# Mutating a nanobody against an EVE domain-containing protein

The target is an EVE domain-containing protein from unclassified Conexibacter.

Target sequence: MSTTWVLTCSPENYAATRAHAFGAIGIKQRNRRRASRIAVDDRVVLYLTGLQELAASVVVTGALTPNDELIWPDRSGTIDIYPWRFPTRPEHVPDEAEWIPAATLVDALDHIQKWPRAHWTLAFQGQLRPVSAHDEQVLVERLRAAETATVGS

Starting nanobody, numbered sequentially: QVQLVESGGGLVQAGGSLRLSCAASGFTFGSSVMAWYRQAPGKEREWVAAISDSGGWTRYADSVKGRFTISRDNAKNTVYLQMNSLKPEDTAVYYCNVNEIYDFDYAETYWGQGTQVTVSA

Backbone model:
């Protein structure tokens, strides 16, 4: 049975991932061991830190491998800051206008219930965490609906 | 060591304006998402605004949209909050916040000590 993960990224790193057609997600060397828990066919939901919005879901299509292709350049523009990658394919990728404010999901997600309501954003900080089957269904349906609204506009 | 120092708070009459500043040090400012939060006495801290590391994305709480503007100057390691058309309900301690973004699976967050904004009727 596949697992759904919620991962945090910056809006700029998301834009680079989108520009690369969601063909990969990048992992820094220091996070390689934590990321090894992600398996082929797992889903990854991308959360935009600071903006507090859910932007997309992707599906992992291969193992974590070293890769130096320039997707996420550093400030010099010559070095990629993510030496480890999962190959992925897009699942639901709504346009920015339809990104989902995570605050609208506070009462719907078991993932958030472990945290005091006033501090619900801690559910999205620090750690790679799988979500329940219930939360997977909520997240996927909301992202699918947001993607449908993008096409219909 | 990460340091965030807010300034620019004070007492202002309703309808007035203030500009808050947050000077940052001890981290790579240009690769960090910055935010403002506020906390009124006896209430929970609430998110106010955020700006992405390049400044290309901004977001605002509904209660401040159209009145507040977040901006950043990466050369000065400073984030700003321009607050216009202030209301007594905007009275709070305002906190600068940074999330250091390392990759898709990890973020660290840091807070300043805050600056008081008081809006009189």
């Amino acid at each position: 049975m596949s697992t759904t993960w919620v991962l945090t990224c910056s809006p700029e790193n998301y834009a680079a991932t989108r520009a690369h057609a969601f063909g990969a997600i990048g992992i820094k060397q220091r996070n390689r061991r934590r990321a090894s828990r992600i398996a082929v066919d797992d889903r990854v939901v991308l959360y935009l830190t600071g903006l507090q919005e859910l932007a997309a879901s992707v599906v992992v299509t291969g193992a974590l491998t070293p890769n130096d292709e320039l997707i996420w350049p550093d400030r010099s523009g010559t070095i990629d800051i993510y030496p480890w990658r999962f190959p992925t394919r897009p699942e639901h990728v709504p346009d920015e206008a339809e990104w989902i404010p995570a605050a609208t999901l506070v009462d719907a997600l078991d993932h958030i219930q472990k945290w005091p309501r006033a501090h619900w954003t801690l559910a999205f900080q620090g750690q790679l965490r799988p979500v329940s089957a219930h939360d997977e269904q909520v997240l996927v349906e909301r992202l699918r609906a947001a993607e449908t609204a993008t096409v219909g506009s | 060591q990460v340091q965030l120092v807010e300034s620019g708070g004070g007492l202002v009459q309703a309808g007035g304006s203030l500009r808050l500043s947050c000077a940052a040090s001890g981290f790579t400012f240009g690769s960090s998402v910055m935010a403002w939060y506020r906390q009124a006495p006896g209430k929970e801290r609430e998110w106010v605004a955020a700006i992405s590391d390049s400044g290309g994305w901004t977001r605002y709480a509904d209660s401040v949209k159209g009145r507040f503007t977040i901006s950043r100057d990466n050369a000065k390691n400073t984030v700003y909050l321009q607050m216009n058309s202030l209301k007594p309900e905007d009275t709070a301690v305002y906190y600068c916040n940074v999330n250091e973004i390392y990759d898709f699976d990890y973020a660290e967050t840091y807070w300043g000590q805050g600056t008081q904004v008081t809006v009189s009727a």

All binding effects here are predicted from computer-generated structures, with nothing measured.

## CDR1, CDR2 and their neighbours

Should V33->D/W57->Y be made in the starting binder, recognition of the target is predicted to deteriorate sharply. Binder V33 rests against target T49 and G50, while binder W57 covers target P11, E12, A15, L51 and W99 and hydrogen-bonds to E96. The variant has no reliable pose, and either mutation could be responsible.

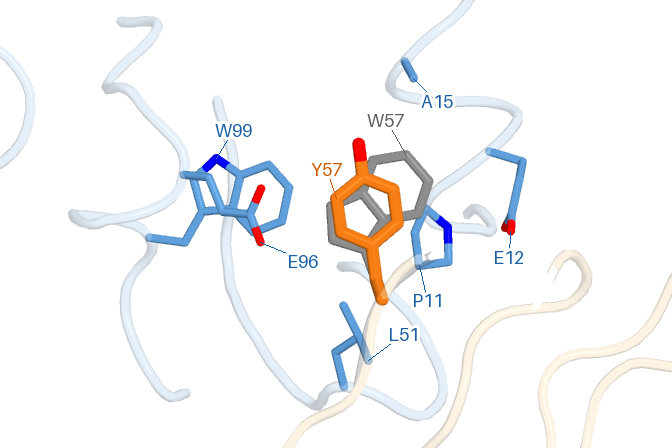
W57->Y overlaid on the earlier pose, with the old side chain gray, the new one orange, and target residues including P11, L51 and W99 blue. These views use one predicted model apiece and draw its polar contacts as dashes; the text follows the consensus of the predictions, so the two can differ.

With W57->Y alone in place, the binder is expected to bind far worse than the start. It cannot be placed confidently. Tyrosine may cover this largely nonpolar patch less fully, and may miss the indole's hydrogen bond to target E96.

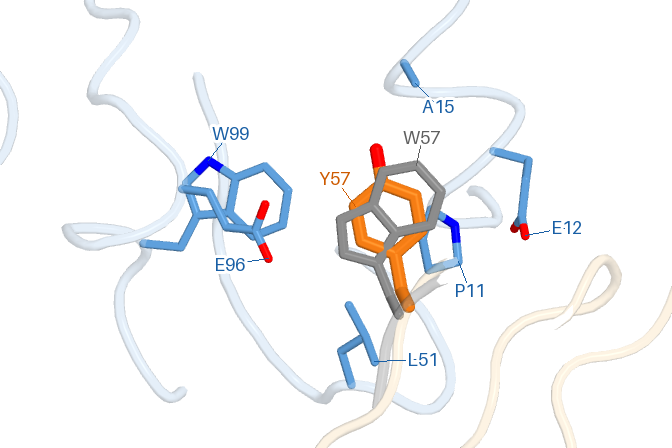
W57->Y among target P11, E12, A15, L51, E96 and W99.

The V33->D variant is also a far worse predicted binder than the start, so either mutation suffices for the loss. No dependable pose emerges, but binder D53 already lies near target E12, and another carboxylate may concentrate too much negative charge there.

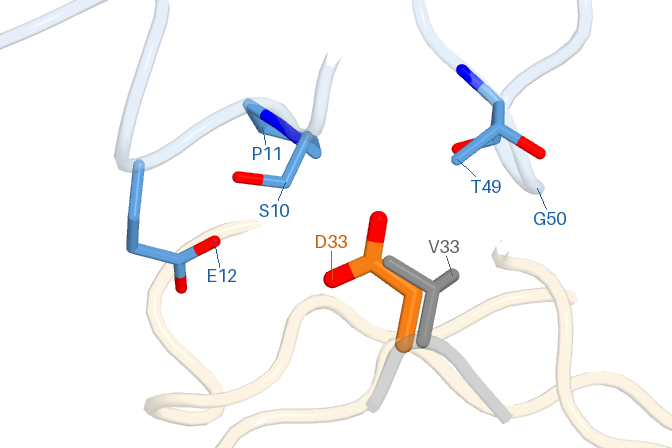
V33->D overlaid on the earlier pose, near target E12, T49 and G50.

Modelled binding after V33->Y/Y102->A is far worse than that of the start, with the pose unresolved. A ring at binder position 33 might crowd target T49 and G50, while alanine removes the CDR3 ring that lies against target R30.

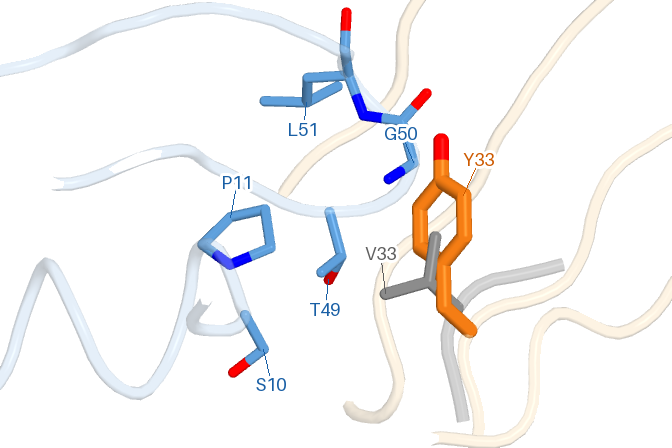
V33->Y beside target S10, P11, T49, G50 and L51.

Should R59->M/D105->N be made, predicted recognition falls far below that of the start. Binder R59 forms salt bridges with target E53 and E96, which neutral methionine cannot replace. That is a plausible cause, but binder D105, which touches target L128, changes too, and the new pose is uncertain.

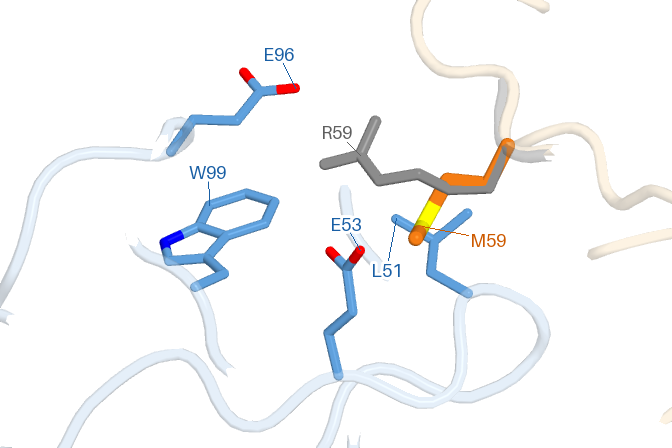
R59->M overlaid on the earlier pose, with target L51, E53, E96 and W99.

With G30->D/V33->F/Y106->I/A107->S in place, the binder is expected to bind far worse than the start, and finds no convincing placement. Bulk at binder position 33 is again a suspect, although this step also replaces binder Y106, which sits against target G126, and two residues with only marginal contacts.

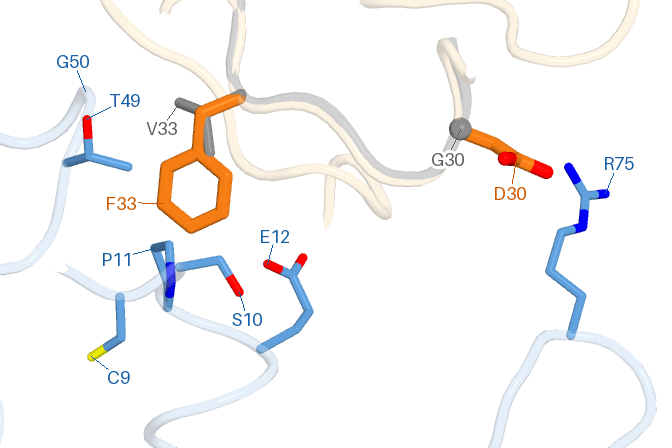
V33->F and G30->D overlaid on the earlier pose, near target E12, T49, G50 and R75.

The T28->Y/V33->D/D53->S/G56->A variant is a better predicted binder than the start and becomes the best design so far. Binder Y28 gains a contact with target R75, while binder A56 has no steady partner. Binder S53 keeps the backbone hydrogen bond to target E12, adds another hydrogen bond and removes a like charge. That relief may explain why binder D33 is now tolerated near the same glutamate, though no mutation is isolated.

CDR3 shifts too. Binder D105 gains a salt bridge to target R34 and binder F104 reaches target N31 and L128, while hydrogen bonds to target K28 and T8 disappear.

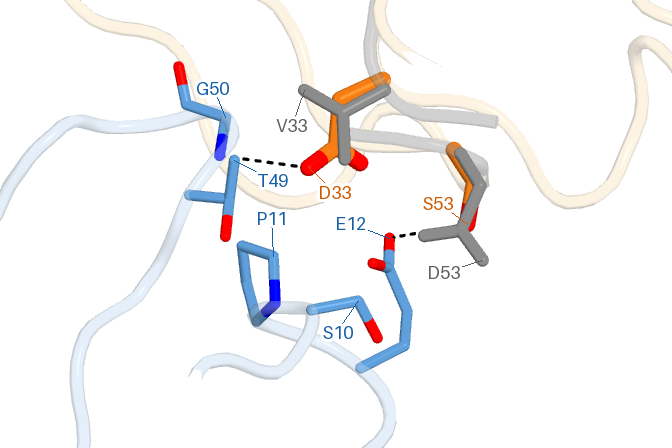
V33->D and D53->S with target S10, P11, E12, T49 and G50.

Computed binding after Y28->T/W57->Y is worse than that of the best design so far. Binder T28 only grazes target R75. Binder Y57 lies against target P11, L51, E96 and W99, but loses E12, A15 and the hydrogen bond to E96. Either mutation could account for the decline.

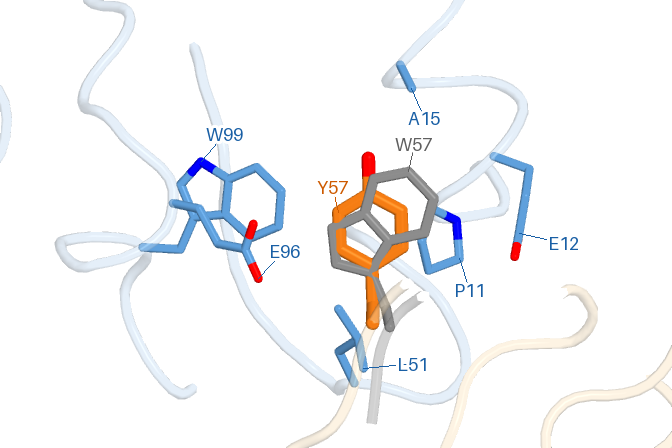
W57->Y with target P11, E12, A15, L51, E96 and W99.

## CDR3 and the aromatic contacts

Should S54->R/N99->D/E100->I/Y102->Q be made, recognition is predicted to deteriorate steeply from the best design so far. No trustworthy pose remains. Binder N99 and E100 have no steady target contacts, but binder S54 hydrogen-bonds to target E12 and binder Y102 meets target R30. Arginine may be too long for serine's close-range role, despite its complementary charge.

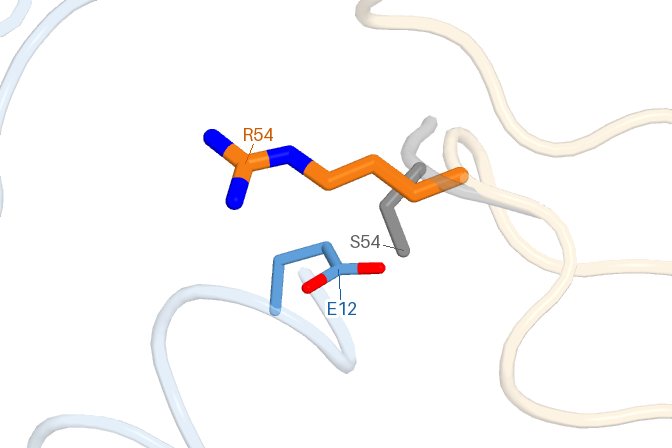
S54->R beside target E12.

With W57->K/F104->T in place, the binder is expected to bind far worse than the best design so far. Two well-packed rings go at once: binder W57 on the patch around target P11, and binder F104 against target L7, I27, N31, R34, Q127 and L128. Lost nonpolar surface is a reasonable guess, with no reliable pose to confirm it.

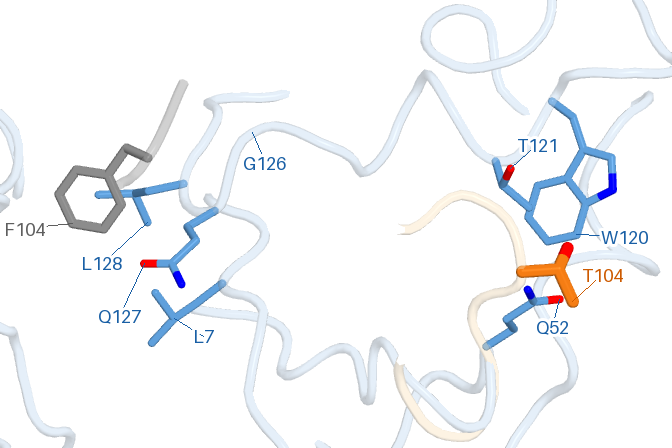
F104->T overlaid on the earlier pose, near target L7, Q127 and L128.

The Y102->N variant is a better predicted binder than the best design so far and is carried forward. Tyrosine's packing against target R30 gives way to glancing contact with K28 and R30, and binder F104 comes away from target I27, N31 and L128. These losses do not explain the gain.

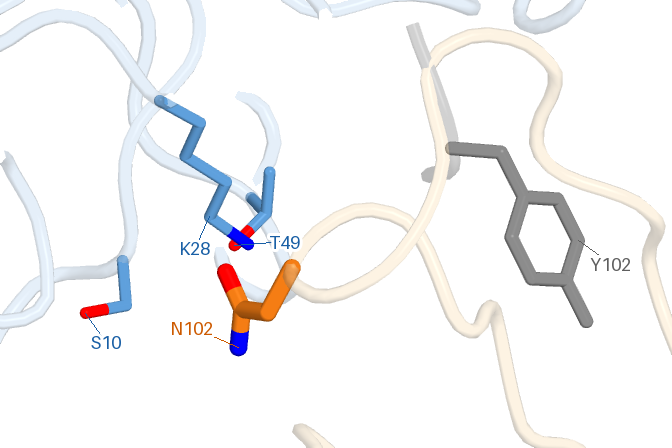
Y102->N with the old binder overlaid on the new pose, near target S10, K28 and T49.

Modelled binding after S54->R/F104->V is far worse than that of the best design so far. Binder R54 still touches target E12 but loses both of serine's hydrogen bonds, and binder S53 loses its backbone bond to that glutamate. Binder position 104 only brushes the target before and after, so the disrupted bonds seem the likelier cause.

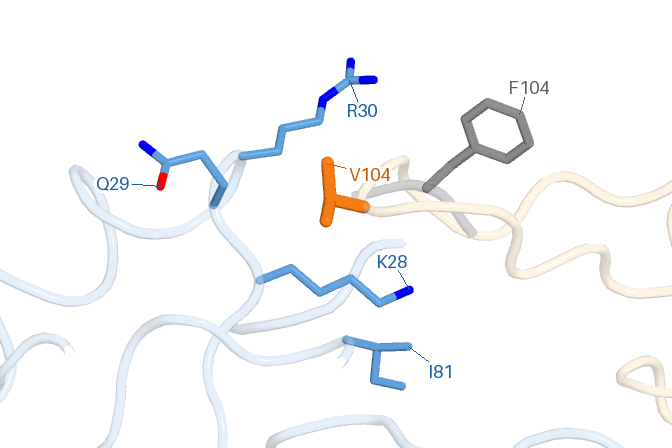
F104->V with the old binder overlaid on the new pose, near target K28, Q29, R30 and I81.

Should Y28->W be made, predicted recognition deteriorates relative to the best design so far. Both rings lie against target R75, as aromatics often do with arginine, so the contacts leave the preference for tyrosine unexplained.

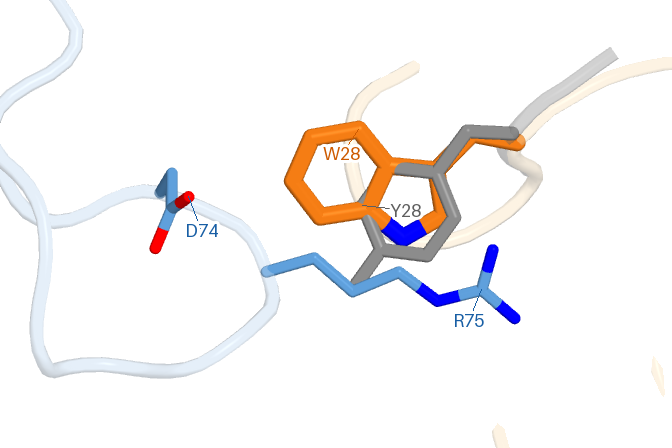
Y28->W beside target D74 and R75.

## CDR3 near target R30 and Q125, and the CDR2 patch

With W57->N/I101->D/N102->Y/D105->K in place, the binder is expected to bind far worse than the best design so far, and its placement is uncertain. Binder D105 pairs with target R30 and R34, which would probably repel lysine. This step also removes the binder's ring at 57 and undoes the helpful mutation at 102, so several causes are possible.

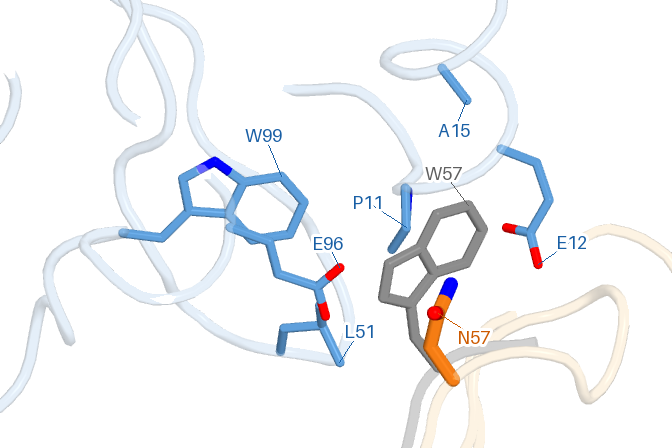
W57->N overlaid on the earlier pose, near target P11, L51, E96 and W99.

The E100->R/Y106->L variant is a better predicted binder than the best design so far, and both mutations stay. Before and after, binder position 100 has no steady partner and 106 only skims target Q125. Their neighbours gain instead: binder D105 meets target G126 and hydrogen-bonds to the backbone of Q127, and binder A107 settles against target Q125. This suggests an indirect effect on the loop's shape.

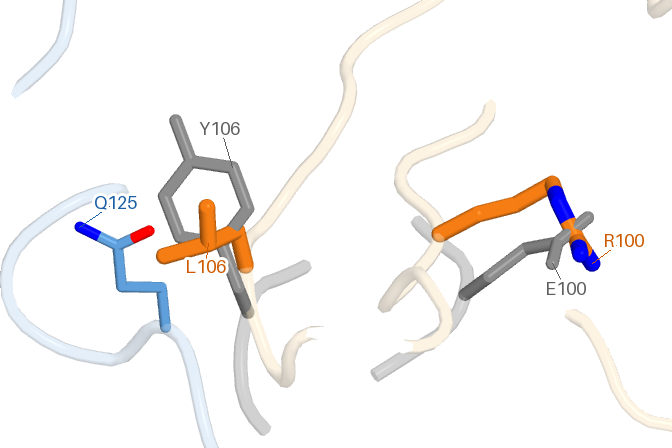
Y106->L and E100->R with target Q125.

Computed binding after R59->S/I101->D/D105->E/A107->R is far worse than that of the best design so far, with no credible pose. Serine cannot keep binder R59's salt bridges to target E53 and E96. Longer side chains at binder 105 and 107 might also disturb the hydrogen bonds to target Q127 and Q125.

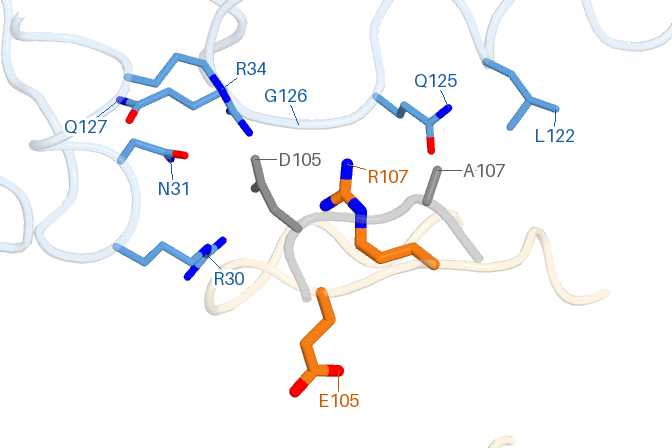
D105->E and A107->R overlaid on the earlier pose, near target R30, R34, Q125 and Q127.

Should W57->Y/A107->T be made, recognition is predicted to improve on the best design so far, and the pair is kept. Binder T107 retains the backbone hydrogen bond to target Q125 and reaches L122, while binder D105 gains a backbone-to-backbone bond with target G126. Binder Y57 trades target E12 and A15 for packing against E96.

Since tyrosine alone lowers predicted binding in the starting design, threonine may be compensating. Alternatively, the swap may cost less here because binder W57 already lacks its hydrogen bond to target E96.

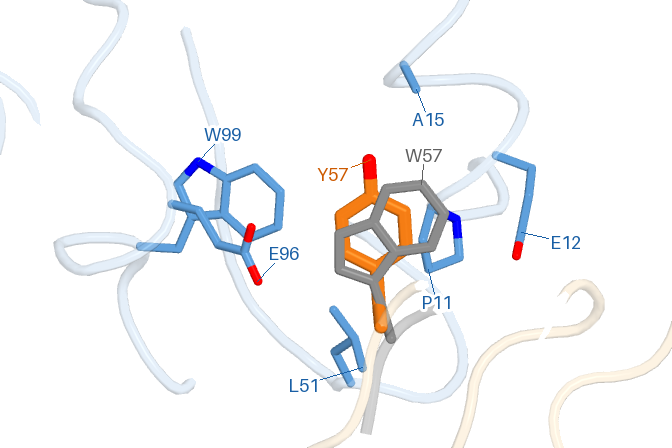
W57->Y against target P11, E12, A15, L51, E96 and W99.

## The whole interface

The best design overall carries T28->Y/V33->D/D53->S/G56->A/W57->Y/E100->R/Y102->N/Y106->L/A107->T. Its interface is confidently modelled, and it is predicted to bind far better than the start.

Final sequence: QVQLVESGGGLVQAGGSLRLSCAASGFYFGSSDMAWYRQAPGKEREWVAAISSSGAYTRYADSVKGRFTISRDNAKNTVYLQMNSLKPEDTAVYYCNVNRINDFDLTETYWGQGTQVTVSA

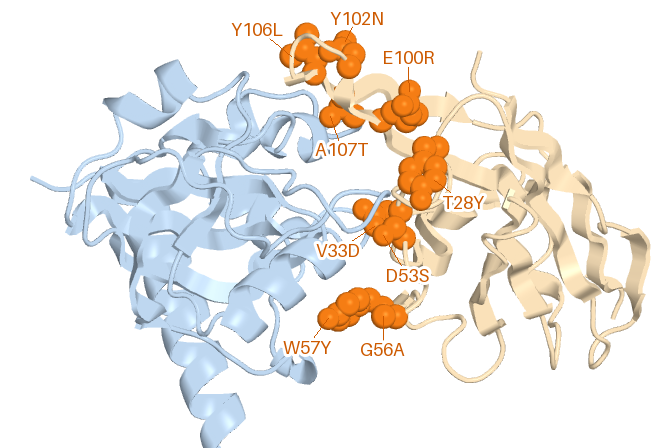
The final complex, with the target pale blue, the binder pale orange and side chains that differ from the start as orange spheres.

The predictions favor small hydrogen-bonding residues at binder 52 to 54, where serines surround target E12. They also favor an aromatic at binder 57 over target P11, L51 and W99, with the choice of tryptophan or tyrosine depending on context, and arginine at binder 59 for target E53 and E96. In CDR1, tyrosine at 28 suits target R75. In CDR3, the preferred design has aspartate at 105 for target R30, N31 and the G126–Q127 backbone, and a compact threonine at 107 for target L122 and Q125.

The predictions disfavor aspartate at binder 33 while 53 is also acidic, although in the final design D33 hydrogen-bonds to target T49 and G50. They also disfavor tryptophan at binder 28. On the weaker evidence of combined mutations, they argue against rings at binder 33, arginine at 54, nonaromatic residues at 57, and giving up the charge at 59 or 105.